The target was a SET domain-containing protein from Bacteroidota.

Target sequence: MLSLPHLYVAPSDLGGRGVFTARSIPPETIIELAPVILLSAEDRVIIHETHLHDYYFQWDGNRAAIALGLGSIYNHANQANAAFKLDYEFKQIRFAAVCEISAGSEITVDYRLGAPDMKLWFTDES

Starting nanobody sequence, numbered sequentially: QVQLQESGGGLVQPGGSLRLSCAASGTTGNLDYAGWYRQAPGKERELVASIGLRSGTLYAESVEGRFTISRDNVKNTLYLQMNSLKPEDTAMYYCRDRRGNSWGQGTQVTVSS

Predicted complex (target, then binder):
């Protein structure tokens, strides 16, 4: 596991809690390599009926992944300052800055862009 | 507080298709975590399909391959496209916003020859 030393969890204007940085982060900096707990397709159905339905990531083969570290806490924004990528080989989620992230700012991800294997389920038909 | 209104139900023959809509109104209604449930007479309400930001889509085994959940973010509307309908799909269908734990009033789907 790898994570920047100046990350912290705090209440978010986007709702609930979010991940913030105490220092600026340059573009393309790896923010976190979050290991995952993988769950089978059958276990995914079970946890879907729990609060975890808000936190798990779709993985391959209809599986689910629970990100460790801060990986389950990053909030969505349409104009996100970070991106994620699923690393199936090392069973981790890579979070990296896509632009400079100022000190004190929330780190956000656009989950609608997804990982390469995720289906796009949010469409704008207009 | 979000309010949900389902529409699109009706009577259809086996093998037919229907498209259910759930319009969200009120203070939120982004439907980031939402789903369709159904309840047949004498049975418990069951999940049909759900959609979430990073969790993707999840379908009940009995409808997978036949039903498709989708969302229009501009219209703030959740859809359920139901193809290859069977008599077993007859039920009252409910839209749910999971974040606000809100339910619609339901729309009846009846599949009968």
């Amino acid at each position: 596991m790898l994570s920047l030393p100046h990350l912290y969890v705090a209440p978010s204007d986007l709702g609930g809690r979010g991940v913030f940085t105490a220092r600026s982060i340059p573009p393309e900096t790896i923010i976190e390599l979050a290991p995952v707990i993988l769950l089978s397709a059958e276990d995914r159905v079970i946890i879907h009926e729990t609060h975890l339905h808000d936190y798990y990531f779709q993985w391959d083969g209809n599986r689910a992944a629970i990100a460790l570290g801060l990986g389950s806490i990053y909030n969505h924004a349409n104009q996100a300052n970070a991106a994620f990528k699923l690393d199936y080989e090392f069973k981790q989620i890579r979070f990296a800055a896509v632009c400079e992230i100022s000190a004190g700012s929330e780190i956000t991800v656009d989950y609608r862009l997804g990982a390469p294997d995720m289906k796009l389920w949010f469409t704008d038909e207009s | 507080q979000v309010q949900l209104q389902e529409s699109g139900g009706g009577l259809v023959q086996p093998g037919g298709s229907l498209r259910l809509s759930c319009a969200a109104s009120g203070t939120t209604g982004n439907l980031d975590y939402a789903g369709w449930y159904r309840q047949a007479p004498g049975k418990e309400r069951e999940l049909v399909a759900s959609i979430g930001l990073r969790s993707g889509t999840l379908y009940a085994e009995s409808v997978e391959g036949r039903f498709t959940i989708s969302r229009d973010n501009v219209k703030n509307t959740l859809y359920l496209q139901m193809n290859s309908l069977k008599p077993e799909d007859t039920a009252m269908y409910y839209c749910r916003d999971r974040r606000g734990n809100s339910w619609g009033q339901g729309t009846q789907v009846t599949v009968s020859s």

All structures and binding outcomes described here were predicted from models of the complex, not measured.

The first round introduced the CDR2 mutation S50Q, which was predicted to impair binding. The binder's Ser50 had hydrogen-bonded to and rested against His48 in a target helix, and glutamine did the same. The contacts therefore did not explain the loss, although the longer side chain may have fitted less comfortably. The starting design remained the incumbent.

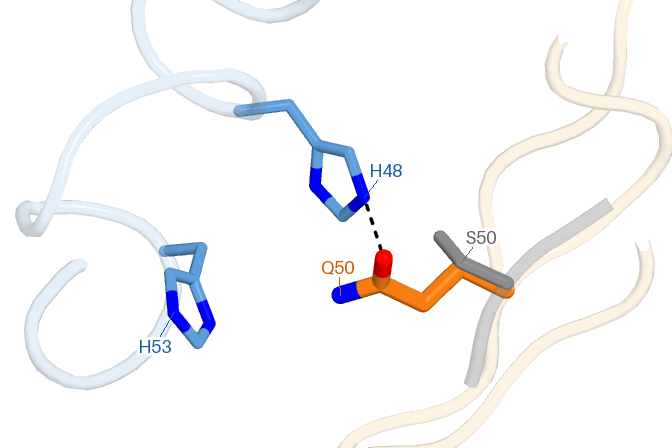
S50Q beside target His48 and His53, with the old side chain in gray, the new one in orange and target residues in blue. In every panel, a dashed line is a polar contact in that particular model; some don't hold up in repeat predictions, and the text doesn't count them.

With S55Y, also in CDR2, computed binding fell sharply. The binder's Ser55 had lain against target Tyr56 while its backbone hydrogen-bonded to target Arg44. The tyrosine variant could not be placed reliably on the target, suggesting that this site accommodated a large ring poorly, and serine was retained.

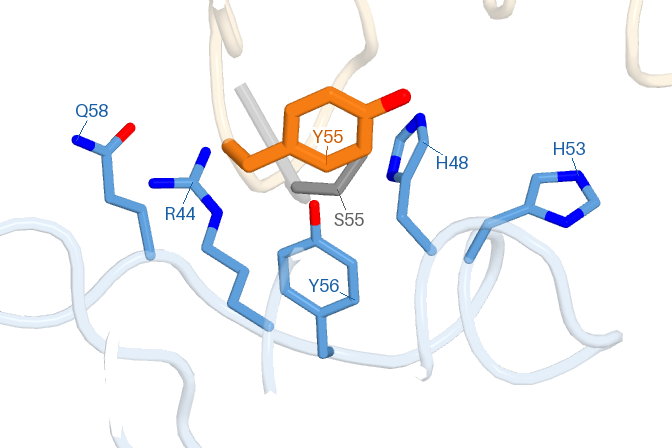
S55Y with target Arg44, His48, His53, Tyr56 and Gln58.

Round three combined G52Y, L53R and R98N and was expected to reduce affinity greatly. In the incumbent's CDR2, Gly52 grazed target Trp121 and Leu53 packed against target His76 and Phe122. Its CDR3 residue Arg98 hydrogen-bonded to the target's His53 and the backbone of His48. The variant gave no dependable binding geometry, and the loss could not be assigned to any one mutation.

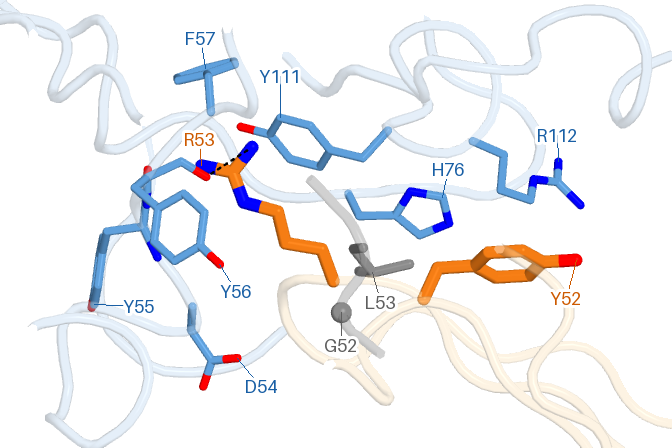
L53R and G52Y near target Asp54, Tyr55, His76, Tyr111 and Arg112.

The modelled interaction also became much weaker with S50I, L53I and L58F. These CDR2 mutations removed the hydroxyl of Ser50 beside target His48, moved the branch point of residue 53, and enlarged Leu58, which had rested on the target helix at Arg44, Val45 and His48. No credible complex emerged, so lost hydrogen bonding could not be distinguished from poor steric fit.

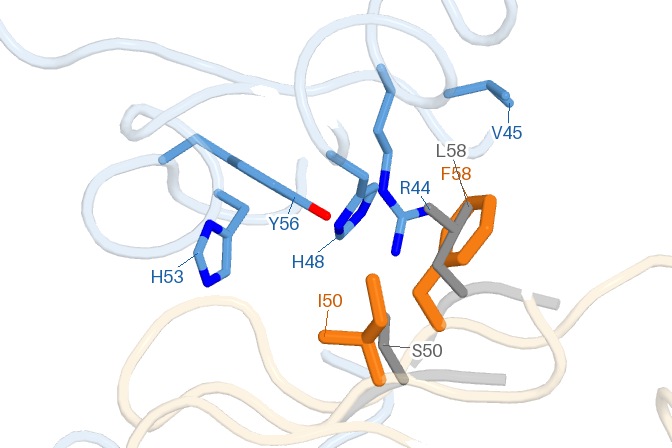
L58F and S50I with target Arg44, Val45, His48, His53 and Tyr56.

In round five, the CDR3 mutation R99F was predicted to be deleterious. The binder's Arg99 had only brushed target Asp54, whereas phenylalanine packed against it. Closer contact was probably poor compensation for replacing a positive charge with a nonpolar ring beside a carboxylate, and the arginine stayed.

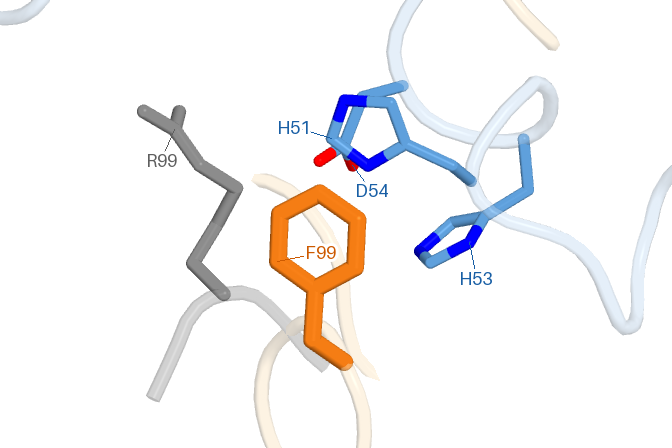
R99F with target His51, His53 and Asp54, the old binder superimposed on the new pose.

Together, L53Y, S55T and R98P left computed binding essentially unchanged. The binder's Tyr53 kept contact with target His76 and reached Tyr111, Arg112 and Trp121, while its Thr55 preserved the serine's contacts and added target Asp54. Pro98, however, lost the arginine's hydrogen bonds. The binder shifted, its Tyr33 engaging target His48 as Ser50 ceased to pack there and Leu58 left target Arg44. Gains and losses apparently cancelled, and the incumbent was kept.

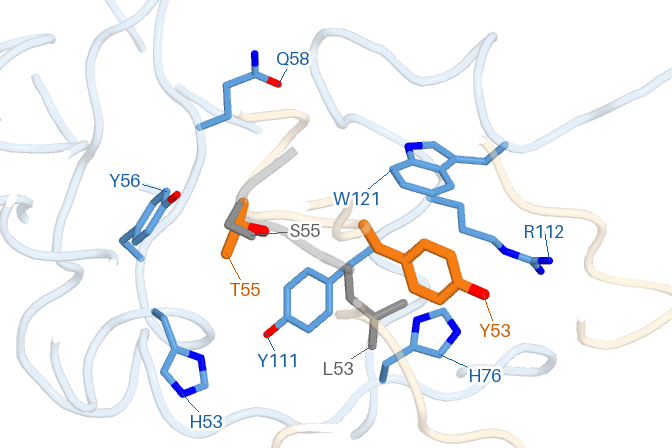
L53Y and S55T among target Tyr56, His76, Tyr111, Arg112 and Trp121.

G52Q, in round seven, was predicted to impair binding severely. The binder's Gly52 had made only marginal contact with target Trp121, yet with glutamine the model found no convincing arrangement of the two proteins. The polar amide may have been hard to accommodate, but the contacts offered no clear explanation.

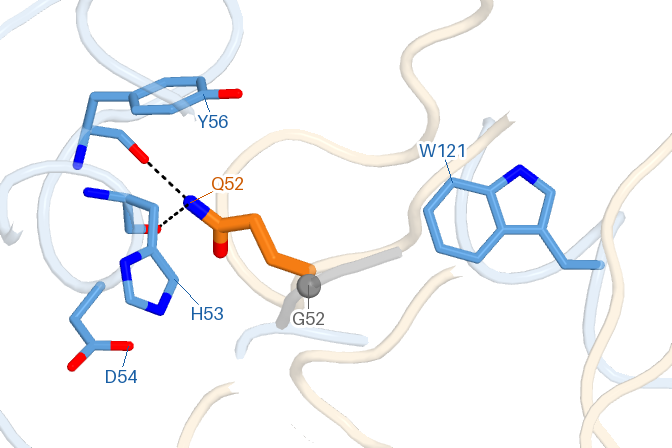
G52Q with target His53, Asp54, Tyr56 and Trp121.

L58R was likewise expected to reduce affinity substantially. The binder's Leu58 had covered Arg44, Val45 and His48 of the target helix, and the arginine variant had no well-defined position on the target. Plausibly, the mutation both spoiled a compact hydrophobic contact and brought a positive charge too near target Arg44.

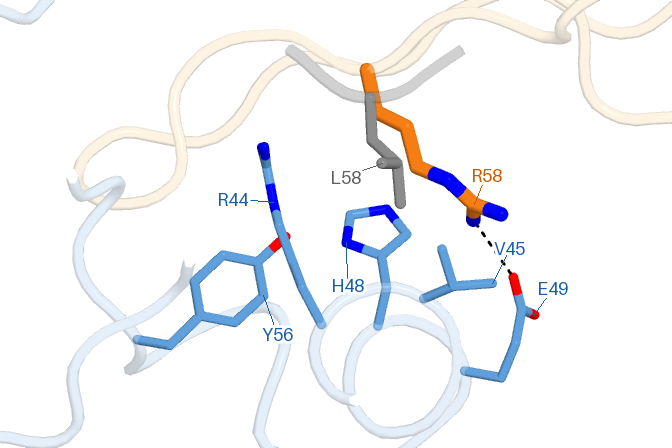
L58R with target Arg44, Val45, His48, Glu49 and Tyr56.

Round nine brought G52Q, L53M and R54F, and computed binding dropped steeply. The incumbent's Arg54 lay among target Tyr55, Phe57, Ser72 and Tyr111, hydrogen-bonding to Tyr111 and to the target backbone at Asp54, Tyr55 and Ser72. A phenylalanine side chain could supply no such bonds, and no reliable complex was obtained. Because G52Q had been similarly damaging alone, the result said little about the other mutations.

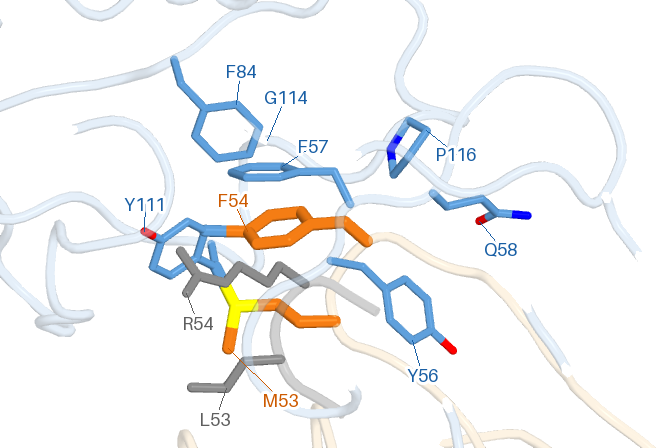
R54F and L53M near target Tyr56, Phe57, Gln58, Phe84 and Tyr111.

G52M was predicted to be neutral. Unlike glycine, the methionine packed against target His48 and His53. Nearby, the binder's Arg54 gained contact with target Tyr56 and exchanged its hydrogen bond to the target backbone at Asp54 for one at Tyr74, while Ser55 bonded to the backbone of target His53. Position 52 could thus hold a flexible, nonpolar side chain, but without evident advantage, and glycine was retained.

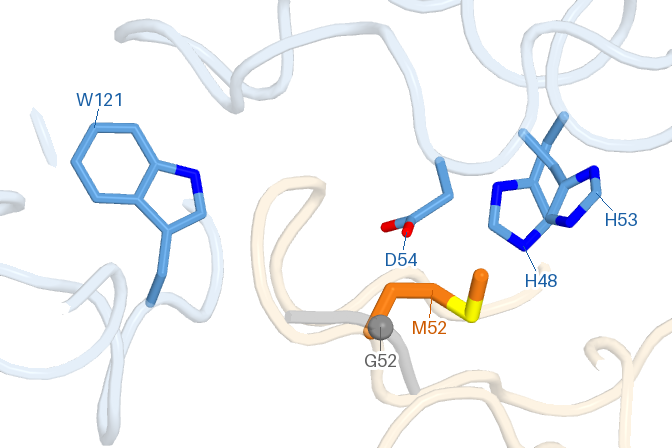
G52M with target His48, His53, Asp54 and Trp121.

The modelled interaction weakened with R54I in round eleven. Isoleucine still packed among the target's aromatic residues, touching Tyr55, Tyr56, Phe57 and Tyr111, and the main-chain hydrogen bond with target Gln58 survived. The arginine's other hydrogen bonds disappeared, which suggested that this pocket favored a polar tip as well as a hydrocarbon stem.

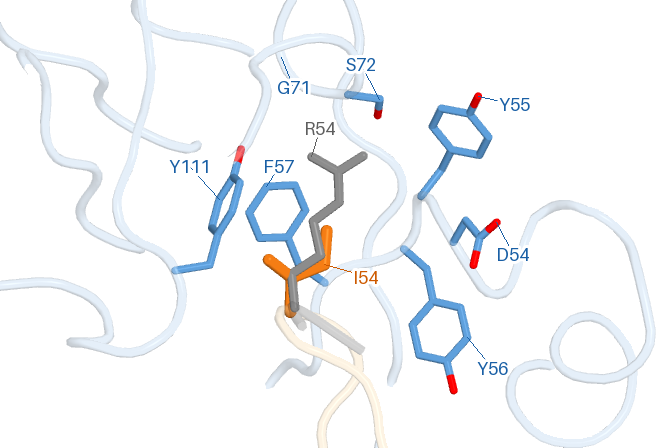
R54I among target Asp54, Tyr55, Tyr56, Phe57, Ser72 and Tyr111.

Round twelve combined I51M, R54K and R98E and was predicted to improve binding. The binder's Lys54 kept the aromatic packing and the bonds to the target backbone at Gln58 and Ser72. Its Glu98 hydrogen-bonded to target His48 and, through its own backbone, to target His53, whereas Met51 lost the isoleucine's contact with target Trp121. The binder's Ser55 gained a main-chain bond with target Tyr56, although its Arg71 approached the like-charged target Arg112. No single mutation could be credited, and all three passed into the new incumbent.

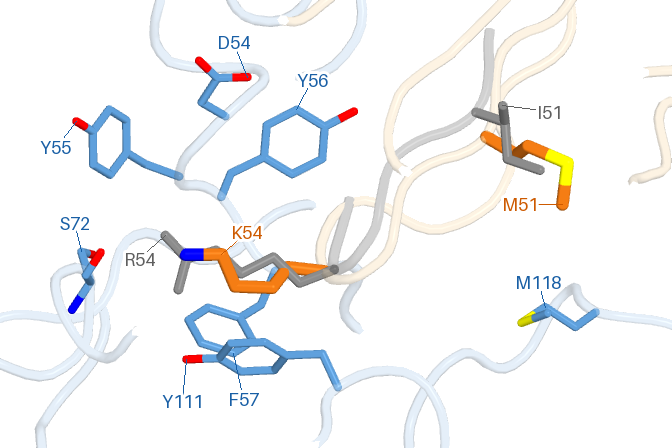
R54K and I51M with target Tyr55, Phe57, Ser72, Tyr111 and Met118.

On this background, the set D32R, L58W and R99L was predicted to be strongly deleterious. The incumbent had salt bridges from Asp32 in CDR1 to target Arg112 and from Arg99 to target Asp54. The mutations reversed the first binder charge, removed the second, and put a bulky indole where Leu58 had met the target helix. Any of these might have explained why the variant lacked a trustworthy pose.

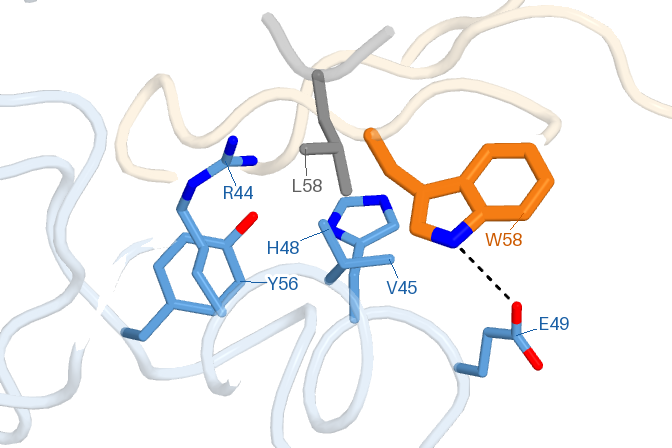
L58W with target Arg44, Val45, His48, Glu49 and Tyr56.

E98Y, in round fourteen, was expected to enhance affinity. Tyrosine preserved the hydrogen bond to target His48 and packed against both His48 and His53, consistent with a polar aromatic side chain suiting this pair of imidazoles. Target Glu49 also joined the interface, forming a hydrogen bond with the binder's framework Tyr37 and a salt bridge with its Arg96. Removing the glutamate may have eased the approach to this acidic residue. The variant became the incumbent.

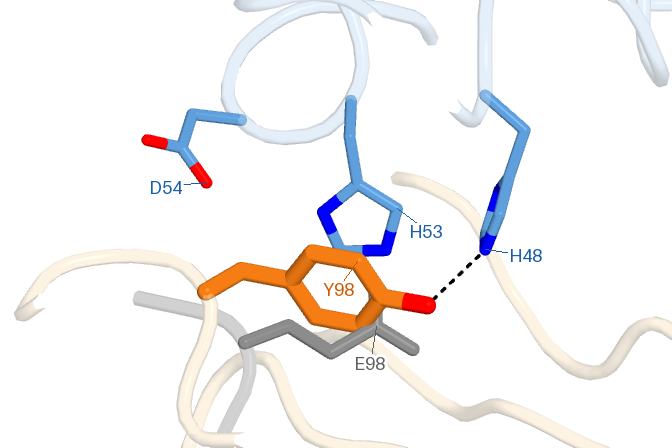
E98Y with target His48, His53 and Asp54.

Computed binding went down markedly with G52R. Whereas the binder's Gly52 had no persistent target contact, arginine packed against target Asp54 and hydrogen-bonded to the target backbone there and at His53. The binder's Tyr33 and Leu53 gained contacts too, but its Asp32 lost the salt bridge to target Arg112 and its Ser55 the main-chain bond with target Tyr56. The arginine may have disturbed the seating of the loop, although these exchanges did not readily explain so large a loss.

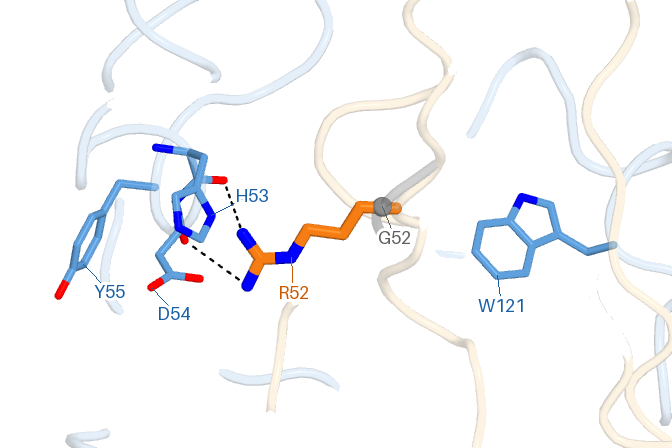
G52R with target His53, Asp54, Tyr55 and Trp121.

In round sixteen, L58G made the modelled interaction far weaker. It deleted the binder side chain that had rested on target Arg44 and His48, and the complex could no longer be modelled with confidence. Taken with L58R, this implied a need for hydrophobic packing at position 58, though glycine may also have loosened the backbone.

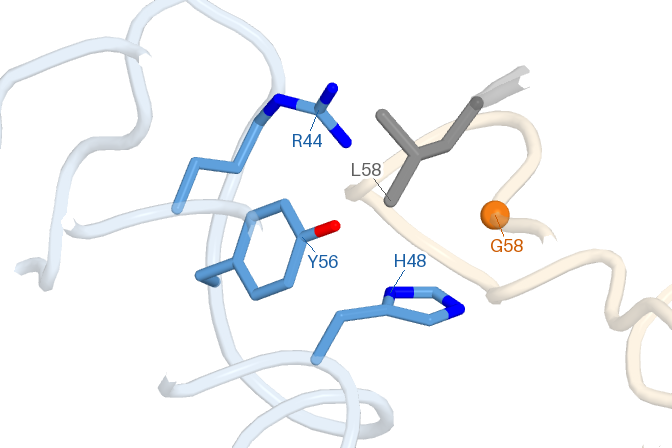
L58G with target Arg44, His48 and Tyr56.

The CDR1 mutation Y33P was predicted to be beneficial. The binder's Tyr33 had packed against target Asp54, while proline only skimmed that residue and target His53. In CDR2, Leu53 gained contact with target Tyr111 and Lys54 bonded to the backbone of target Tyr55. The Asp32 salt bridge and the Ser55 bond to target Tyr56 were lost, but so was the proximity of binder Arg71 to target Arg112. These same losses had accompanied G52R, so they could hardly have decided either outcome alone. A smaller, more rigid residue perhaps let CDR2 settle better, and Y33P was carried forward.

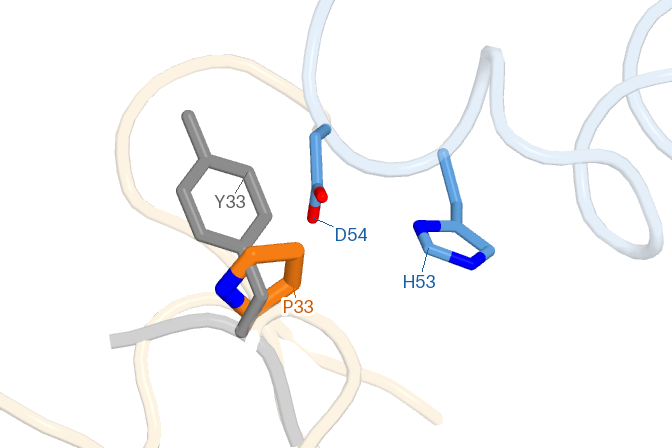
Y33P with target His53 and Asp54.

Round eighteen introduced G56A, T57A and R99A, which together were expected to reduce affinity considerably. The incumbent's Gly56 lightly touched target Arg44 and Gln58, its Thr57 hydrogen-bonded to target Asp117 and lay against Leu120, and its Arg99 contacted target Asp54. The variant's placement was uncertain, leaving reduced backbone freedom, the missing hydroxyl and the missing charge as possible causes.

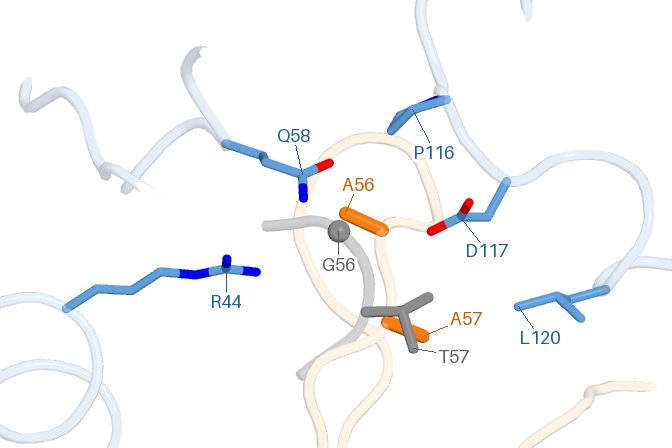
T57A and G56A with target Arg44, Gln58, Pro116, Asp117 and Leu120, the variant superimposed on the earlier design's pose.

S55F was predicted to impair binding. Phenylalanine kept the backbone hydrogen bond to target Arg44 and the contact with target Tyr56, and added packing against target His48 and His53. The contacts alone did not account for the decline, but together with S55Y it suggested that an aromatic ring crowded this site. The incumbent was unchanged.

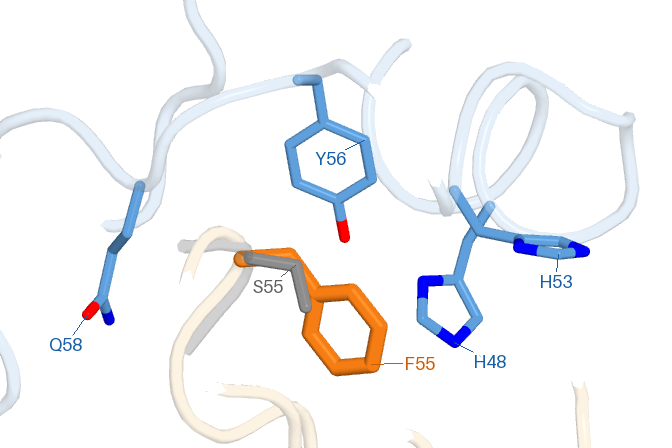
S55F with target His48, His53, Tyr56 and Gln58.

The best design overall was that of round seventeen, which carried Y33P, I51M, R54K and R98Y, the last reached by way of glutamate. It was predicted to bind far better than the starting nanobody, and its interface was modelled with confidence.

Final sequence: QVQLQESGGGLVQPGGSLRLSCAASGTTGNLDPAGWYRQAPGKERELVASMGLKSGTLYAESVEGRFTISRDNVKNTLYLQMNSLKPEDTAMYYCRDYRGNSWGQGTQVTVSS

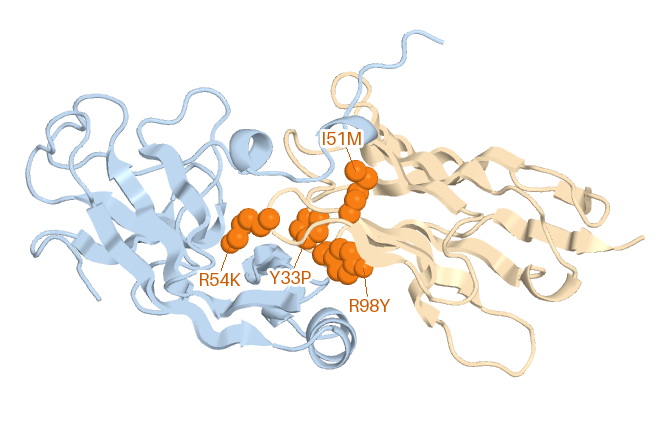
The whole final complex, with the target in pale blue, the binder in pale orange and the side chains that differ from the start as orange spheres.

Taken together, the predictions favored an interface centered on CDR2. Binder position 54 was best served by a long, positively charged side chain able to lie among target Tyr55, Phe57 and Tyr111 while hydrogen-bonding to the target backbone. Arginine and lysine both did so, but were never compared in isolation. The models also favored leucine at 58 against the target helix, serine at 50 beside target His48, and a small residue at 55. Position 52 accepted glycine or methionine. In the final complex, the binder's Met51 and Leu53 provided nonpolar contact with target Trp121 and its Thr57 bonded to target Asp117, although none was varied alone.

Outside CDR2, the predictions favored proline at 33, tyrosine at 98 against target His48 and His53, and arginine at 99 near target Asp54. The binder's Tyr37 and Arg96 complemented target Glu49, and its framework residues 70 to 75 ran alongside the target's Leu120 to Asp124 loop, though these positions were not mutated. The models disfavored aromatic rings at 55, glutamine at 50, glutamine or arginine at 52, isoleucine at 54, arginine or glycine at 58, and phenylalanine at 99. Aromatic residues at 58 were also suspect, but appeared only in combinations. Additional contact did not by itself improve computed binding, which appeared to depend more on matching each side chain's size and polarity to its site.